The target is a DUF5348 domain-containing protein from Fusobacterium.

Target sequence: MKKEGVIFFNENLKRYDIGFTTEDNEENYGGLHAGEIFKWWNSESWKWESVRIEYNSDNDTWYLIGENNVKYPVWENMLVRI

Starting antibody Fv, numbered sequentially along each chain: VH: QVQLQESGPGLVKPSETLSLTCTVSGGSKRLNLYYWGWIRQPPGKGLEWIGSIVAGTITDYNPSLKSRVTISVDTSKNQFSLKMNSMTAADTAVYYCARDNASLRLPGESFLDSPFAYWGQGTLVTVSS VL: QSALTQPPSVSGAPGQRVAISCTGSSANIGAGNYVHWYQQLPRTAPKLLIYGNSNRPSGVPDRFSGSQSGTSASLVITGLQPEDEADYFCQSLDISIRGAVFGTGTKVTVL

Co-folded model of the target and the binder:
């Protein structure tokens, strides 16, 4: 169980991060690292789906690996649960 | 501490488009982190959910209204908006904006299952020739 | 199917107990989704009264309690006070419409 939040690119950390809400302030996850697993809300299927975030140093890109090893780009404003 | 205030025209002619804005104060400027809803109430009647938005882009709409409703968030203006096309007399109602409170979220609960913890005061919209 | 059913009205004398039913379906309460309750005093916006079936936000007196079973929920007011005269609405997530559904509303009258 766990925190729900929104993906954004953290310019200070130069990596994707998750913004969480609290009653008075927001807090950030603190930057996602390659190999971390979380769920994202797929609004077309209307369910949570598991993904792992990875980094390709050859072309400086972040990507997601989902079920059946399907690759996705990472995008801002993904709703996630970690 | 968060305060919500609806604003927009009090009178709309039949067939025209309603535009309402919910101005947010006293809370986080990162509006895309919250679950927002528009709810309406015809005079003397019950509450009807119009639609919701989370993550600034993920929308769900009441199926009976979906063809003519657009909900959006503009984080730079601290605004949450509703547009509803093709207004009729049946759309006369008090319109409310509302937001969740992540502090009330129970273990395993999703934003979709969250209560509307904060409400604006409501704005009456009358559809009349 | 797009509304939770509530009795139109209930009444009680000061100090008495009243209960408000909220009847849903397998698409909402019966899917295991939480029930929330809102109190609406005359000419005011709704206010969250009970969330997650049975939890009270800060400032809500403990004479208000909620419960859920099967496809239905109940709000109970004990020690009824004159200020409890209001409309009460339940609300749950409905998976068939992918969104919120409110109850039809109950007017509580204090005699």
């Amino acid at each position: 169980m766990k925190k729900e939040g929104v993906i954004f690119f953290n310019e200070n950390l130069k990596r994707y991060d998750i913004g969480f809400t609290t009653e008075d302030n927001e807090e950030n996850y603190g930057g996602l690292h390659a190999g971390e697993i979380f769920k994202w809300w797929n609004s077309e299927s209307w369910k949570w789906e598991s993904v792992r975030i990875e980094y390709n140093s050859d072309n400086d890109t972040w990507y997601l690996i989902g079920e059946n090893n399907v690759k996705y780009p990472v995008w801002e404003n993904m709703l996630v649960r970690i | 501490q968060v305060q919500l205030q609806e604003s927009g025209p009090g009178l709309v002619k039949p067939s025209e488009t309603l535009s309402l804005t919910c101005t947010v104060s006293g809370g986080s400027k990162r509006l895309n982190l919250y679950y927002w809803g528009w709810i309406r109430q015809p005079p003397g009647k019950g509450l009807e959910w119009i639609g919701s938005i989370v993550a600034g882009t993920i929308t769900d709409y009441n199926p009976s209204l979906k063809s003519r409703v657009t909900i959006s968030v503009d984080t730079s203006k601290n605004q949450f908006s509703l547009k509803m096309n093709s207004m009729t007399a049946a759309d006369t109602a008090v319109y409310y904006c509302a937001r969740d409170n992540a502090s009330l979220r129970l273990p395993g609960e999703s934003f979709l299952d969250s209560p509307f913890a904060y409400w604006g005061q409501g704005t009456l919209v009358t559809v009349s020739s | 199917q797009s509304a939770l059913t509530q009795p139109p009205s209930v009444s009680g004398a000061p100090g008495q107990r009243v209960a408000i039913s909220c009847t849903g379906s397998s698409a909402n309460i019966g899917a295991g989704n939480y029930v929330h309750w809102y109190q609406q005093l005359p000419r005011t916006a709704p206010k969250l009264l009970i969330y997650g079936n049975s939890n009270r936000p800060s400032g809500v007196p403990d004479r208000f309690s909620g419960s859920q079973s099967g496809t239905s929920a109940s709000l109970v007011i004990t020690g009824l006070q004159p200020e409890d005269e209001a409309d009460y609405f339940c609300q749950s997530l409905d998976i068939s419409i992918r969104g919120a559904v409110f109850g039809t509303g109950t007017k509580v009258t204090v005699l």

All structures and binding outcomes here are computer predictions, and none was measured.

Trial 1 tested heavy I58V+N101D, and predicted affinity fell. Heavy I58, in CDR-H2, had rested against target W41, which the shorter valine only grazed. In CDR-H3, the new aspartate put a negative charge beside target E23. Lost hydrophobic contact and charge repulsion were both plausible costs, and the starting antibody remained the working design.

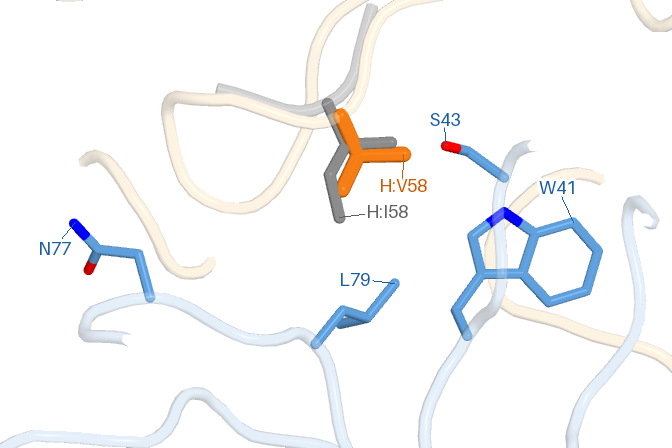
Heavy I58V near target W41, S43, N77 and L79, with the old side chain gray, the new one orange and target residues blue. These views use one predicted model apiece and draw its polar contacts as dashes; some don't hold up in repeat predictions, and the text doesn't count them.

Trial 2, heavy R30G+L33V+S103Y with light L93T, was predicted to be severely damaging. The model could not place the antibody reliably, leaving only the old contacts to go on. In CDR-H1, heavy R30 had lain against target E26 and hydrogen-bonded to N28, while heavy L33 covered target V6, G19 and T21. Heavy S103 had bonded to the backbone of target E23, and light L93 had touched target W46. Trimming several contact residues at once may have left too little to hold the complex together.

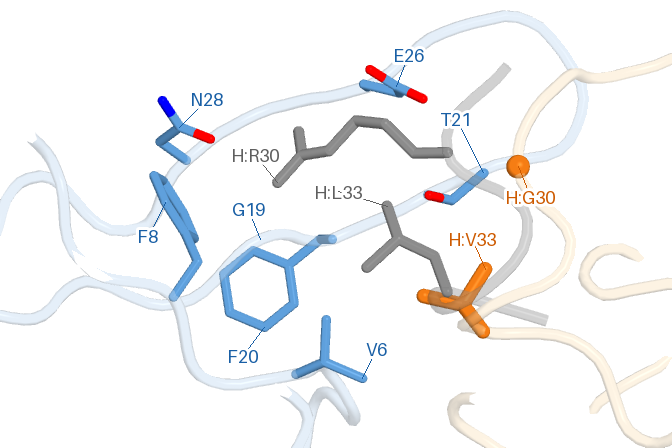
Heavy L33V and R30G with target V6, G19, T21, E26 and N28.

In trial 3, heavy L33I+A102N+S103A+L112F reduced predicted binding. Isoleucine, which branches closer to the backbone than leucine, kept target V6 and T21 but traded G19 for F20. Heavy N102 gained a hydrogen bond to the backbone of target T21, A103 let go of target E23, and F112 met the same tryptophans as the leucine had, target W41 and W46. Elsewhere, hydrogen bonds from heavy D60 to target W46 and from the heavy F111 backbone to target E4 disappeared, suggesting a wider shift in fit.

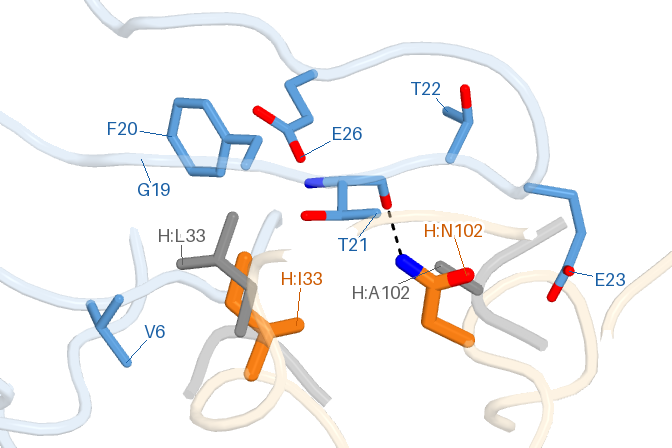
Heavy L33I and A102N with target V6, G19, F20, T21 and E23.

Trial 4 combined heavy R30L+V54Q with light I95L+R98Y, and predicted affinity fell sharply. No dependable complex emerged. Leucine could not supply heavy R30's hydrogen bond to target N28, and glutamine brought a polar group to where heavy V54 had met the hydrophobic target L79. In CDR-L3, light I95 and R98 had both leaned on target W46, with the arginine also bonding to the backbone of target E44. Any of these disruptions could have contributed.

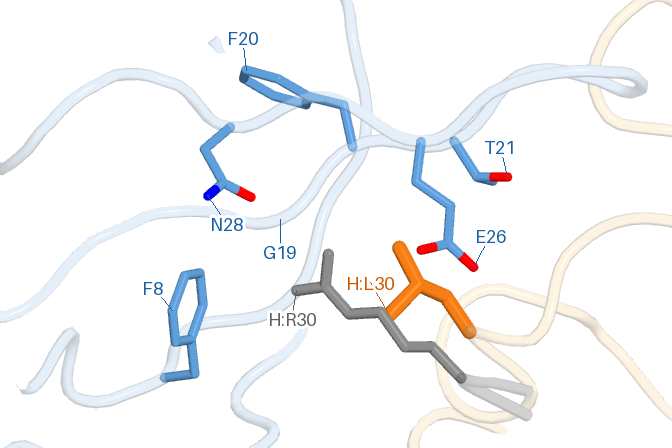
Heavy R30L with target G19, T21, E26 and N28.

Heavy A102Y with light G99D, in trial 5, left predicted binding essentially unchanged. The tyrosine kept alanine's contact with target T21 and reached the backbone of target E4, while its own backbone bonded to target E23. Light D99 lost glycine's faint contact with target W46. Meanwhile, heavy F111 gave up its bond to target E4 and its contact with L79, and heavy L112 left target W41. Gains and losses apparently cancelled, and neither mutation was kept.

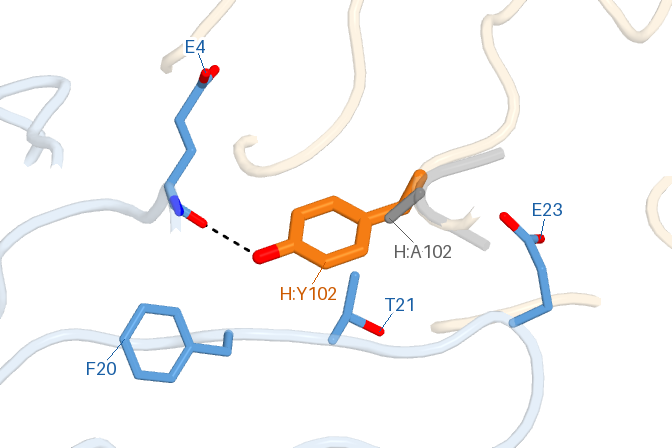
Heavy A102Y with target E4, F20, T21 and E23.

Trial 6, heavy Y34V+A55M+D60S+S103T, was expected to reduce affinity greatly. Valine lost the tyrosine's contact with target T21, serine lost the aspartate's hydrogen bond to target W46, and threonine only brushed target E23. The longer M55 reached target L79 as well as V6, but heavy V54 came away from L79. Even a new salt bridge between heavy R105 and target E4 did not compensate, probably because contacts had weakened across all the heavy-chain loops.

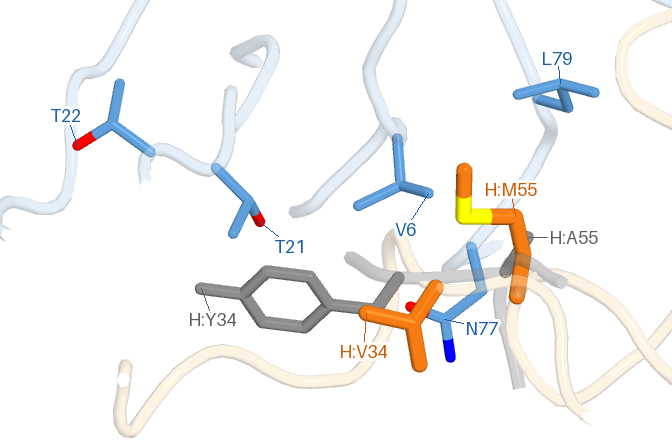
Heavy A55M and Y34V with target V6, T21, N77 and L79.

With heavy L33I+D60N+A102E+S103K in trial 7, predicted affinity fell. Isoleucine again exchanged target G19 for F20, and asparagine did not keep D60's bond to target W46. Heavy E102 made only glancing contact with target T21 and E23. Heavy K103 lay against target E23 without forming a salt bridge, and serine's backbone bond was gone. Placing opposite charges side by side had not been enough to pair them.

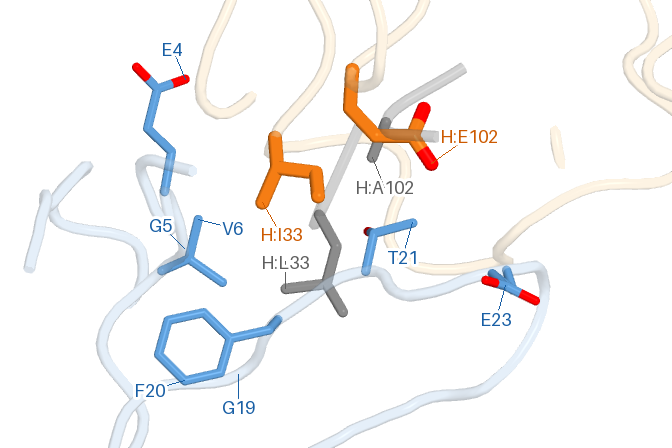
Heavy L33I and A102E with target V6, G19, F20, T21 and E23.

Trial 8, heavy S103N+S110G, was predicted to be tolerated, with no clear gain or loss. Asparagine stayed against target E23 without serine's hydrogen bond, and glycine gave up the bond from heavy S110 to target E4. Neither bond seemed essential, perhaps because water can readily satisfy such polar groups. The working design stayed as it was.

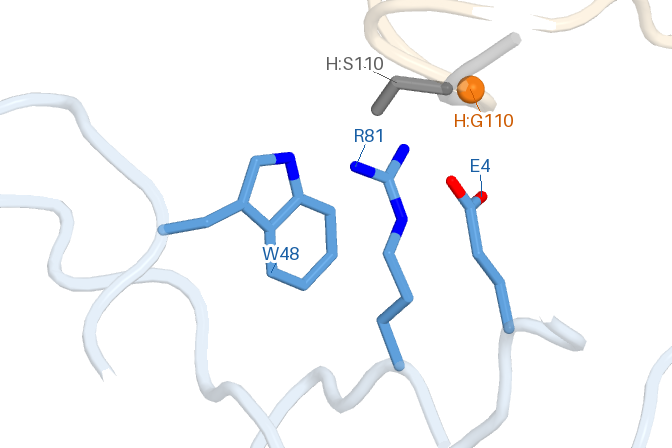
Heavy S110G with target E4, W48 and R81.

In trial 9, heavy S28R+L33K+S110E with light L93W caused a steep drop in predicted affinity. The model found no convincing binding arrangement, so the reasons could only be inferred. Lysine put a charge where heavy L33 had covered target V6, G19 and T21, and glutamate replaced a serine bonded to the acidic target E4. Much larger side chains also replaced heavy S28, which had bonded to target E26, and light L93, beside target W46.

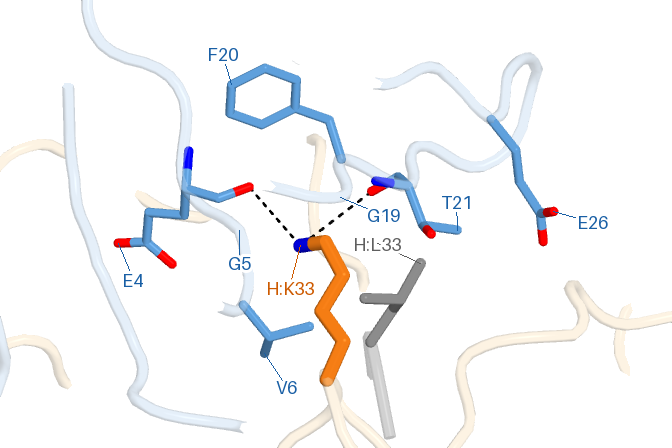
Heavy L33K with target V6, G19, F20, T21 and E26.

Trial 10 tested heavy V54I+G56S, and predicted affinity rose. Isoleucine kept valine's contact with target L79 while offering an extra carbon, and serine lightly touched target N77, where glycine had made no lasting contact. Around them, heavy A55 gained contact with target N77, heavy I58 reached target L79, and heavy Y34 bonded to target E26. CDR-H2 seemed to sit more snugly, though neither mutation could be credited alone. Both entered the working design.

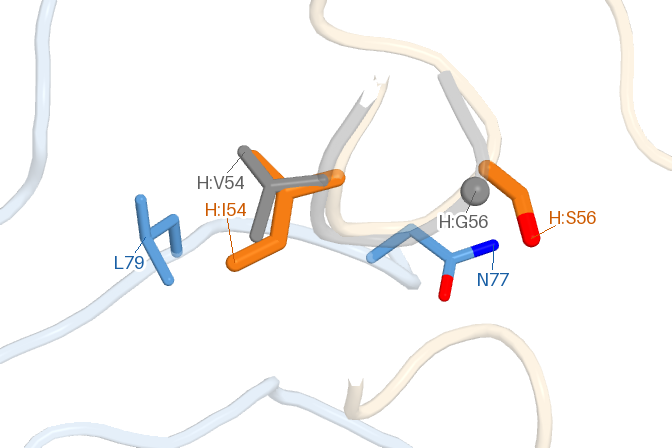
Heavy V54I and G56S with target N77 and L79.

Trial 11, heavy A55Y+S56Y+N101R+F111L, strongly reduced predicted binding. Both tyrosines merely skimmed target N77, and alanine's contact with target V6 was lost. Heavy F111 had spanned target W41, W48 and L79, but leucine kept only L79 and the backbone bond to target E4. Heavy R101 formed a salt bridge with target E23, which apparently could not make up for the missing hydrophobic contact.

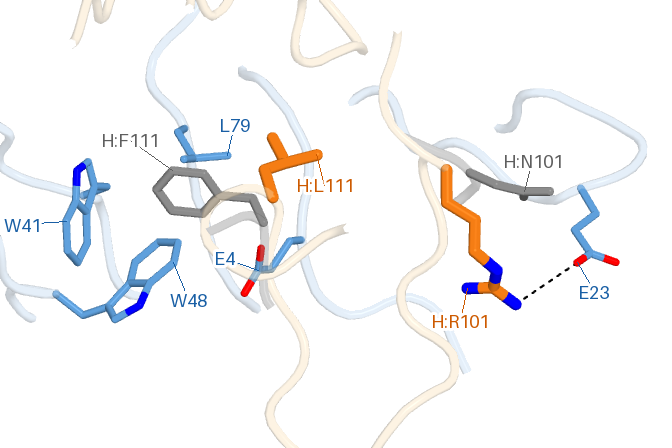
Heavy F111L and N101R with target E4, E23, W41, W48 and L79.

Heavy R30S+N101D+S103T with light I95Q, in trial 12, was expected to reduce affinity. Heavy S30 bonded to target E26 through its backbone but lost arginine's reach to target N28. Heavy D101 again sat near the like charge of target E23, and T103 touched E23 without a hydrogen bond. Light Q95 stayed against target W46. Heavy Y34 also lost its bond to target E26, so a looser CDR-H1 may have added to the repulsion.

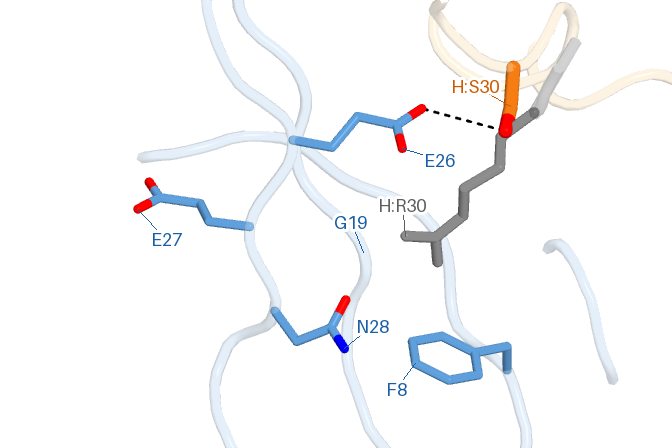
Heavy R30S with target E26, E27 and N28.

Trial 13 paired heavy L33R+A55I+Y118F with light G99N and was predicted to be highly damaging. Arginine still covered target V6, G19 and T21, but brought a charge to that uncharged patch. Heavy I55 added contact with target L79 while heavy I54 lost it, echoing trial 6 and suggesting crowding. Heavy F118, like the tyrosine, hardly met target E23, and light N99 lost a faint contact with target W46. Salt bridges appeared from heavy R30 and R99 to target E26 and E23, respectively, but the bonds from heavy R30 to target N28 and heavy Y34 to target E26 broke.

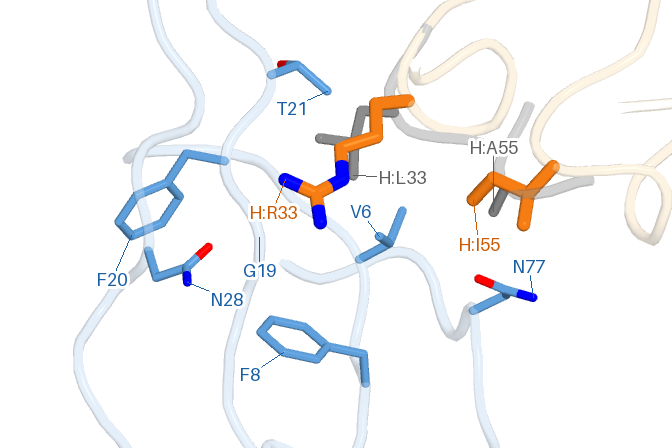
Heavy L33R and A55I with target V6, G19, T21, N28 and N77.

In trial 14, heavy S103D+L104G+E109Q+L112F improved predicted binding. Heavy D103 left target E23, and position 104 made no lasting target contact before or after. Heavy Q109 lost glutamate's bond to target W48 and sat close to target E4, now without a like charge. Heavy F112 lay across target W41 and L79, where leucine had touched W41 and W46, and neighboring F111 shifted off target W41 and W48 toward E4. The contacts alone did not explain the gain. L112F had also been in the lower-scoring trial 3, so any benefit may have depended on the surrounding loop. All four mutations joined the working design.

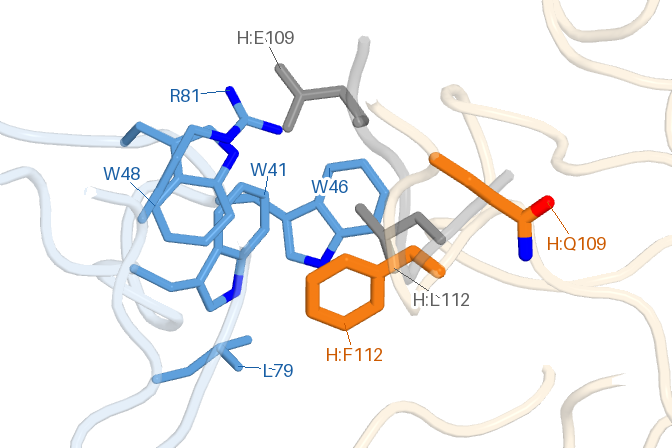
Heavy L112F and E109Q with target W41, W46, W48 and L79.

Trial 15 tested heavy R30T+S110N+F112M with light R98V, and predicted affinity plunged. The model could not settle on a bound structure. Threonine and valine were probably too short to replace the arginines reaching target N28 and the backbone of target E44. Methionine removed the ring against target W41 and L79, and asparagine altered a hydrogen-bond partner of target E4. None of the mutations was kept.

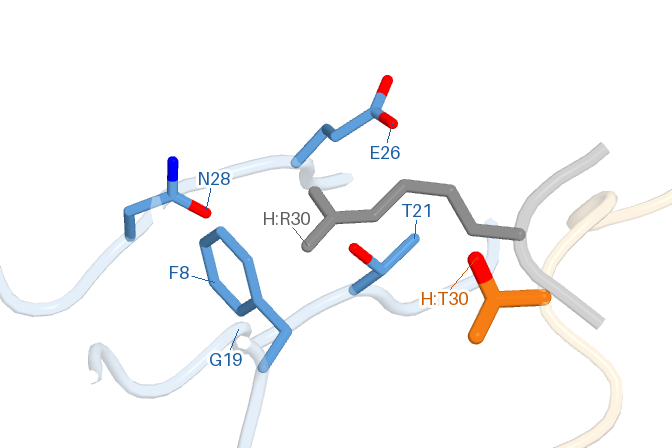
Heavy R30T with target G19, T21, E26 and N28.

The best design came from trial 14. It carried heavy V54I+G56S+S103D+L104G+E109Q+L112F, had a confidently modelled interface, and was predicted to bind far better than the starting antibody.

Final design: VH: QVQLQESGPGLVKPSETLSLTCTVSGGSKRLNLYYWGWIRQPPGKGLEWIGSIIASTITDYNPSLKSRVTISVDTSKNQFSLKMNSMTAADTAVYYCARDNADGRLPGQSFFDSPFAYWGQGTLVTVSS VL: QSALTQPPSVSGAPGQRVAISCTGSSANIGAGNYVHWYQQLPRTAPKLLIYGNSNRPSGVPDRFSGSQSGTSASLVITGLQPEDEADYFCQSLDISIRGAVFGTGTKVTVL

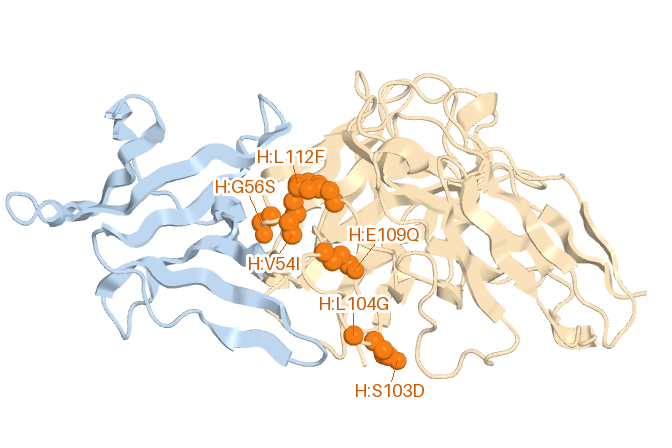
The final complex, with the target pale blue, the binder pale orange and side chains that differ from the start as orange spheres.

Most lessons came from combined mutations, so single positions remain uncertain. The predictions favored close hydrophobic cover of target W41 and L79, supplied by isoleucines at heavy 54 and 58 and phenylalanines at heavy 111 and 112. They favored leucine at heavy 33 over target V6, G19 and T21, with a small alanine at heavy 55. Target W46 was best served by light L93, I95 and R98, plus a hydrogen bond from heavy D60. Around target E26 and N28, the preference was for long hydrogen-bonding side chains, heavy R30 and Y34.

Heavy 103 and 110 appeared more forgiving. The predictions argued against shortening the contact arginines, putting charge at heavy 33, enlarging heavy 55, or placing an acid at heavy 101 beside target E23. New salt bridges to the target's glutamates never rescued a design that had lost contacts elsewhere.